# Mutating a minibinder against a Bacillota helix-turn-helix protein

The target was a helix-turn-helix domain-containing protein from Bacillota.

Target sequence: MSVAKEIKTYLTANDIKQKWLANKIGIDCDKLSQSLNDKRKLDTEEFAKITIALNVPADTFIKKRDSD

Starting binder: MVERAIDALRDFIEAVRSRDPRRARRALRRHRRAARRILRSPEASPELRRSADSILRSFRELPFFSPRGKILLAAAAIFQLREAA

A model of the two together, with the target as the first chain:
């Protein structure tokens, strides 16, 4: 599952609105939606800002080779 | 103090992109030394110390991530340190 899909799944599971997240990190809500649906490249800066805004470790959304 | 930790992470990203595992290991060791220096420094803000500690903890498992995962984690750490500095 892609990093973008991992983030989207996390937002849904925790009832976090994409609009809230977009406002929090300062990007357009439509652009965030496109990134989370793999329609737009999620760059490293956007990824970093998302992890900070959600207050989670960055590895939360990144799979290891052999996850449990 | 913070600049050394950030510079080491930049070098780590470049080493991973260049498929240079020796350089990547050296850069990671340099980062760890710089981050531990931050933790020991009475001049570092509490926020900076928390960031350095959090990054050191998450980086214990760094070798188990894909090259892209390594780059994303290192990039997130750079941003986190800049925000705290």
């Amino acid at each position: 599952m892609s990093v973008a899909k991992e983030i989207k799944t996390y937002l849904t599971a925790n009832d976090i609105k994409q609009k809230w997240l977009a406002n929090k990190i300062g990007i357009d809500c439509d652009k965030l939606s496109q990134s989370l649906n793999d329609k737009r490249k999620l760059d490293t800066e956007e990824f970093a800002k998302i992890t900070i805004a959600l207050n989670v470790p960055a590895d939360t959304f990144i799979k290891k080779r052999d996850s449990d | 103090m913070v600049e050394r930790a950030i510079d080491a992470l930049r070098d780590f990203i470049e080493a991973v992109r260049s498929r240079d595992p020796r350089r990547a290991r050296r850069a990671l060791r340099r980062h760890r030394r710089a981050a531990r220096r931050i933790l020991r420094s009475p001049e570092a803000s509490p926020e900076l110390r928390r960031s350095a500690d959090s990054i050191l903890r998450s980086f214990r498992e760094l070798p188990f991530f894909s090259p892209r995962g390594k780059i994303l984690l290192a990039a997130a750490a750079i941003f986190q340190l800049r925000e705290a500095a």

All structures and binding outcomes here were predicted by computer, and none came from an experiment.

## Step 1: F65Y+K70Q+F79L

Binder F65 sat in a loop, and K70 and F79 in helix 4. Their contacts were unknown because the starting binder could not be placed reliably. The variant was predicted to bind far more strongly than the start, and all three mutations were kept.

Y65 lay against target I62, K63 and K64, while L79 met target A48, K49 and I52. Q70 had no stable partner. Leucine may have fitted the target helix better than a bulky ring, but no single mutation could be credited.

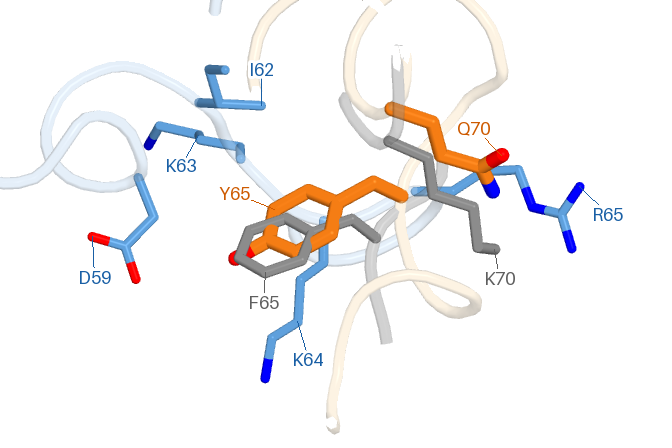
F65Y and K70Q near target D59 and I62 to R65, with old side chains gray, new ones orange and target residues blue. Each close-up shows one of several predicted models, with close polar atoms joined by dashes; some don't hold up in repeat predictions, and the text doesn't count them.

## Step 2: A52I+R60E+E61P

Of these helix 3 residues, only E61 engaged the target, through packing and a salt bridge with its K64. Our model suggested that the mutations hindered recognition, so they were dropped.

P61 still touched target K64 but could not pair with its charge. Binder S58 gained packing with target D59, while binder L72 lost target I62. The missing salt bridge or proline's strain on the helix could have been responsible.

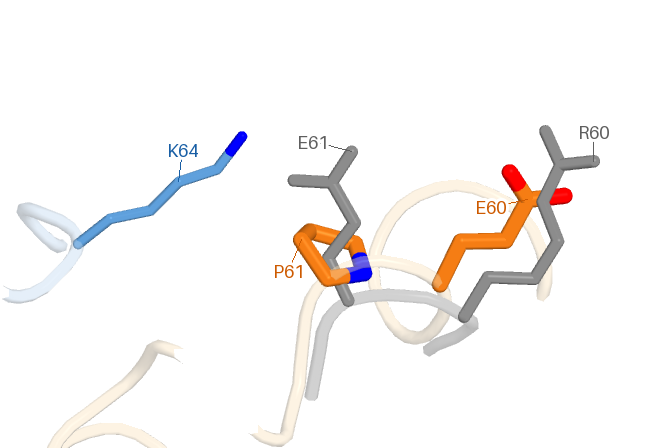
E61P and R60E with target K64.

## Step 3: L72I

L72, in helix 4, nestled among target V3, T44, F47 and I62. As a result of L72I, predicted affinity fell sharply, and leucine stayed.

The variant had no dependable binding position. Isoleucine is as large as leucine but branches nearer the backbone, which suggested that shape mattered at this largely hydrophobic patch.

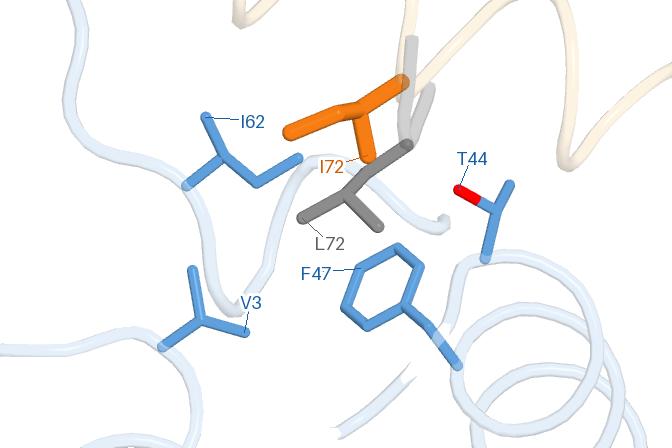
L72I with target V3, T44, F47 and I62.

## Step 4: Q80L

Q80, also in helix 4, rested against target I52. In the prediction, the Q80L variant seemed to bind much less strongly than the best design so far, and it was discarded.

No reliable complex emerged. Leucine might look like a natural partner for isoleucine, but the site apparently favored glutamine's polar tip or its shape.

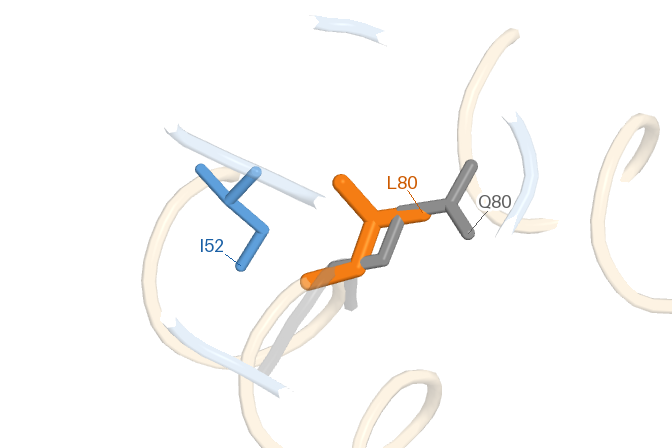
Q80L with target I52.

## Step 5: Y65A

The binder's loop residue Y65 covered target I62, K63 and K64. Our model suggested that Y65A severely hindered recognition, so tyrosine remained.

The binder could no longer be placed with confidence. A methyl group probably could not replace the ring's broad contact with the isoleucine and the lysines' hydrocarbon stems.

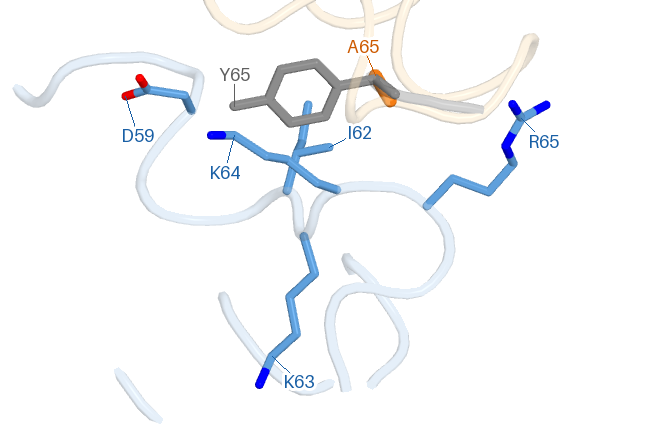
Y65A laid onto the earlier design's pose, with target D59 and I62 to R65.

## Step 6: F64M

F64, in helix 3, leaned on target K64 and formed a backbone-to-backbone hydrogen bond with target R65. With F64M, predicted affinity roughly held, and the mutation was not adopted.

M64 preserved both interactions. The hydrogen bond required no particular side chain, and methionine presumably supplied comparable packing.

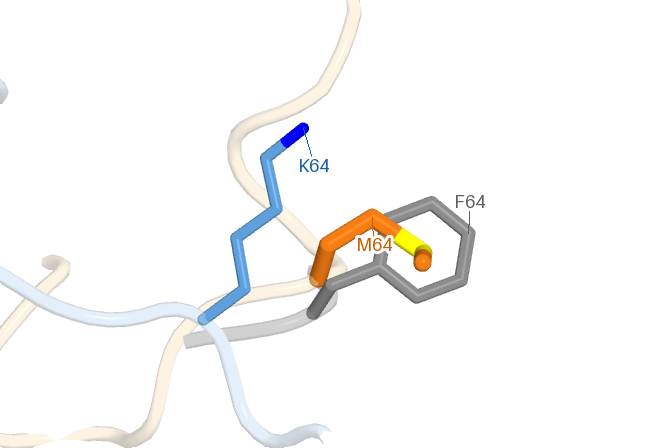
F64M with target K64.

## Step 7: L73M+A76V+L79V

Along helix 4, L73 contacted target A58, D59 and I62, A76 met target F47 and A48, and L79 met target A48, K49 and I52. The modelled variant seemed to bind less strongly than the best design so far and was set aside.

V76 added target T51 and A58, but M73 only grazed target D59 and I62, and V79 lost target K49. Binder Y65 gained a hydrogen bond to target D59, while binder R68 lost one to the backbone of target L42. Poorer packing at the two leucine sites may have outweighed the gains.

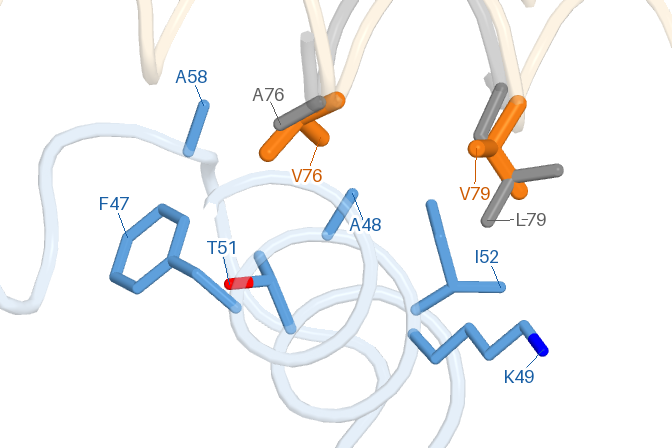
A76V and L79V with target F47, A48, K49, T51, I52 and A58.

## Step 8: D53R+S58A+G69D

In helix 3, D53 had no lasting contact and S58 brushed target D59. G69, in helix 4, just reached target I62. Our model suggested that the trio enhanced recognition, and it was carried forward.

Binder A58 now packed against target D59, and D69 against target I62, while R53 stayed unengaged. Binder Q80 gained hydrogen bonds to target T51 and the backbone of target V56. Binder A76 reached target A58, although L72 lost target I62. Helix 4 may have settled into a better fit, but the mutation responsible was not isolated.

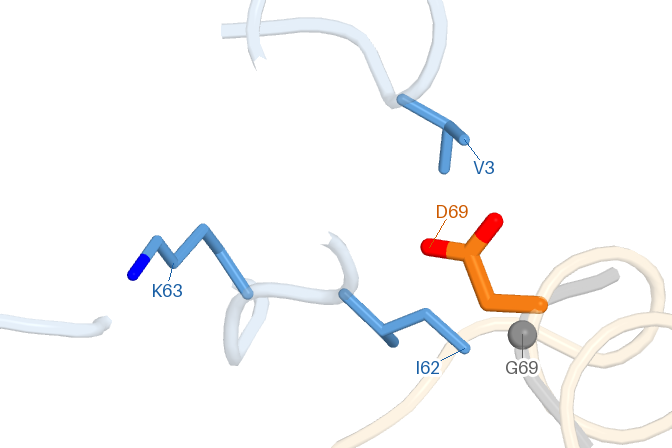
G69D with target V3, I62 and K63.

## Step 9: R17Y+A76K+Q80K

R17, in helix 1, skimmed target T44. Binder A76 faced target F47, A48 and A58, and Q80 hydrogen-bonded to target T51 and V56. As a result of these mutations, computed affinity dropped steeply, and they were rejected.

The binding position became uncertain. Lysine at 76 probably forced bulk and charge into a tight nonpolar space, and at 80 it could not both donate and accept hydrogen bonds as glutamine can.

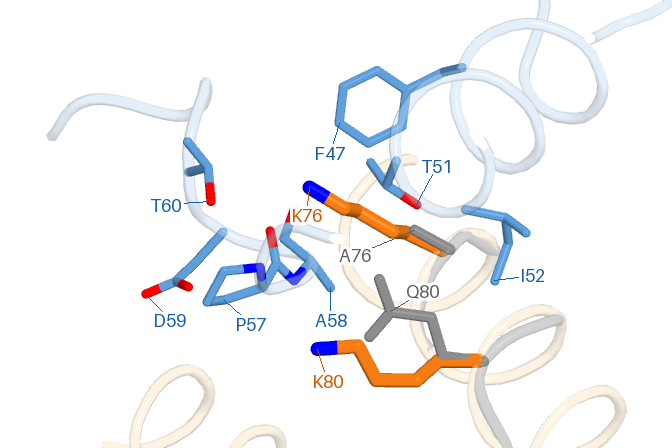
Q80K and A76K laid onto the earlier design's pose, with target F47, T51, I52 and P57 to T60.

## Step 10: I6V+S51V

Neither I6 in helix 1 nor S51 in helix 3 touched the target consistently. The variant was predicted to bind more strongly than the best design so far, and both mutations were kept.

Neither valine engaged the target, so the contacts did not explain the gain. A change in the binder's own packing was one possibility.

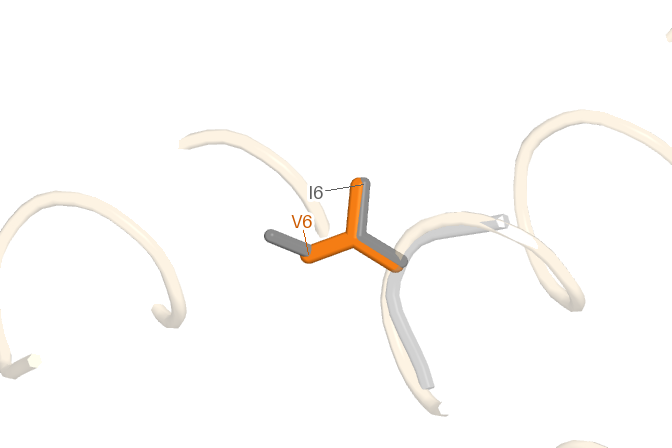
I6V, with no target residue near enough to draw.

## Step 11: R50M+F64M+A76V

R50, in helix 3, grazed target N55. Binder F64 contacted target K64 and R65, and A76 sat against target F47, A48 and A58. Our model suggested that the combination greatly hindered recognition, and it was dropped.

No trustworthy pose remained. F64M alone had been neutral earlier, whereas A76V had now appeared in two losing sets. Crowding at 76 was plausible, but valine had been accommodated in step 7, and R50M could also have contributed.

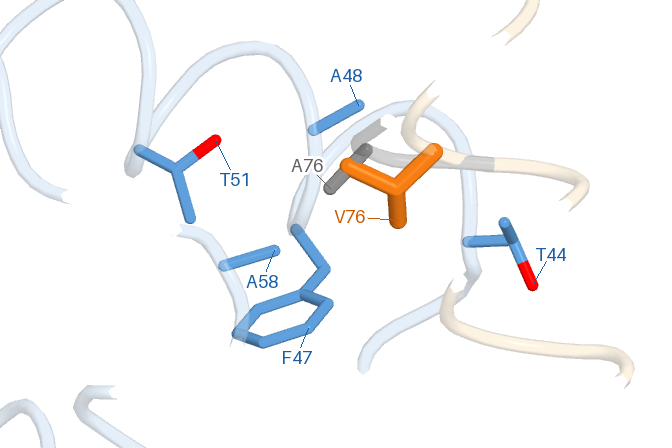
A76V with target T44, F47, A48, T51 and A58.

## Step 12: E61D

Binder E61 packed against target K64 and paired with its charge. After E61D, expected affinity stayed about level, and glutamate was retained.

D61 kept the packing and the salt bridge, probably because the flexible lysine could reach the shorter acid.

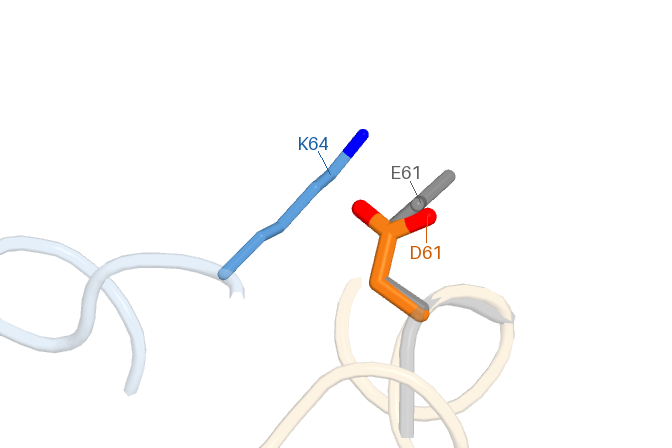
E61D with target K64.

## Step 13: L73G+A77L+E83Q

In helix 4, L73 lay against target A58, D59 and I62, A77 lightly touched target A58, and E83 met target I52. The modelled variant seemed to bind far less strongly than the best design so far and was discarded.

It found no convincing placement. Glycine would have removed packing and loosened the helix, and leucine at 77 might have crowded the target, but the effects were not separated.

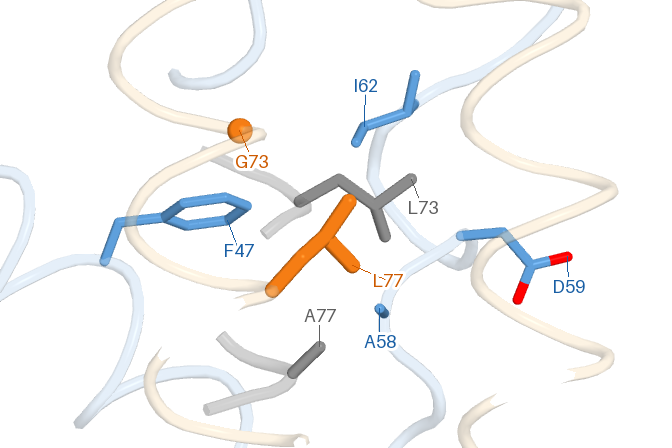
L73G and A77L with target F47, A58, D59 and I62.

## Step 14: L72V+E83R

Binder L72 contacted target V3, T44 and F47, and E83 rested on target I52. Our model suggested that the pair strongly hindered recognition, so neither was kept.

The complex was poorly defined. Valine branches near the backbone like the isoleucine of step 3, which pointed to another shape mismatch, though the charge reversal at 83 may also have hurt.

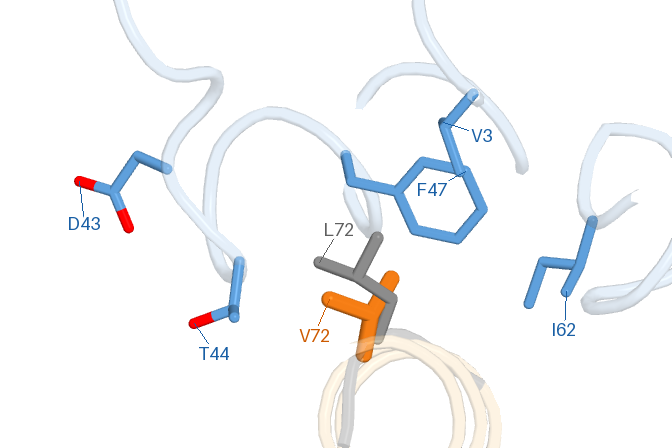
L72V with target V3, D43, T44, F47 and I62.

## Step 15: S54Y+S66Q+L72W

S54 in helix 3 brushed target P57, S66 in the loop skimmed target R65, and L72 sat among target V3, T44 and F47. As a result of these mutations, predicted affinity decreased greatly, and they were rejected.

No reliable contacts could be assigned. Tryptophan was probably too large for the leucine site, although both serine replacements added bulk too.

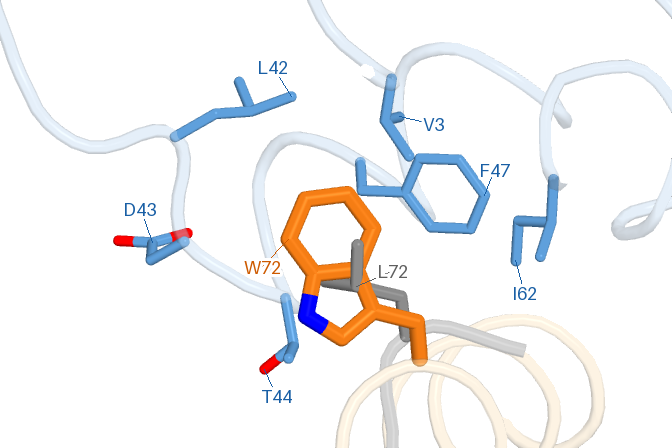
L72W with target V3, L42, D43, T44, F47 and I62.

## Step 16: I38L

I38, in helix 2, had no stable partner on the target. The I38L variant was predicted to bind more strongly than the best design so far, and it was kept.

L38 also made no lasting contact, leaving the gain unexplained by the interface. Leucine favors helices more than isoleucine does and may have steadied the fold.

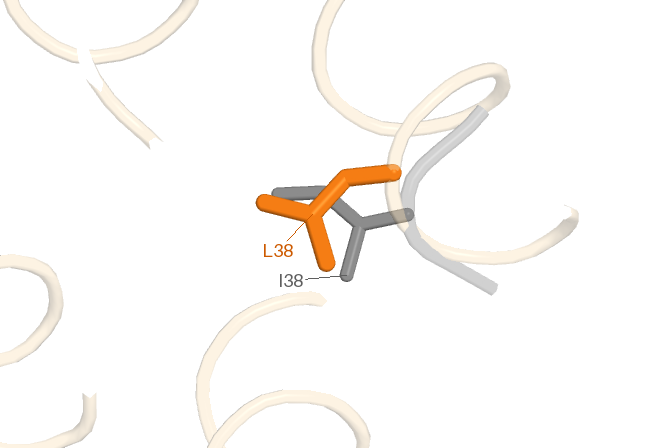
I38L, with no target residue near enough to draw.

## The resulting design

The best design overall carried I6V+I38L+S51V+D53R+S58A+F65Y+G69D+K70Q+F79L. It had a confidently modelled interface and was predicted to bind far better than the start.

Final binder: MVERAVDALRDFIEAVRSRDPRRARRALRRHRRAARRLLRSPEASPELRRVARSILRAFRELPFYSPRDQILLAAAAILQLREAA

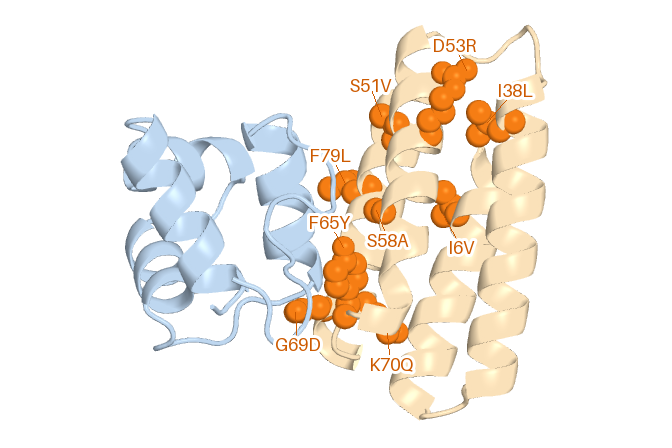
The final complex, with the target pale blue, the binder pale orange and side chains that differ from the start as orange spheres.

## What the predictions favored

Binder helix 4 carried most of the interface. The predictions favored leucines at 72 (against target V3, T44 and F47), 73 (target A58, D59 and I62) and 79 (target A48, K49 and I52). They also favored a small alanine at 76 and a glutamine at 80 that could hydrogen-bond to target T51 and V56. Binder R68, D69, A75 and E83 added supporting contacts.

A second patch gripped the target loop from I62 to R65. There, the favored binder had a tyrosine ring at 65, either phenylalanine or methionine at 64, and either acid at 61. Modest changes away from the interface helped too.

The clearest mutations to avoid were L72I, Q80L and Y65A, each predicted to be very damaging alone. Combined mutations argued less directly against proline at 61, valine or tryptophan at 72, larger residues at 76 or 77, and replacing the leucines at 73 or 79.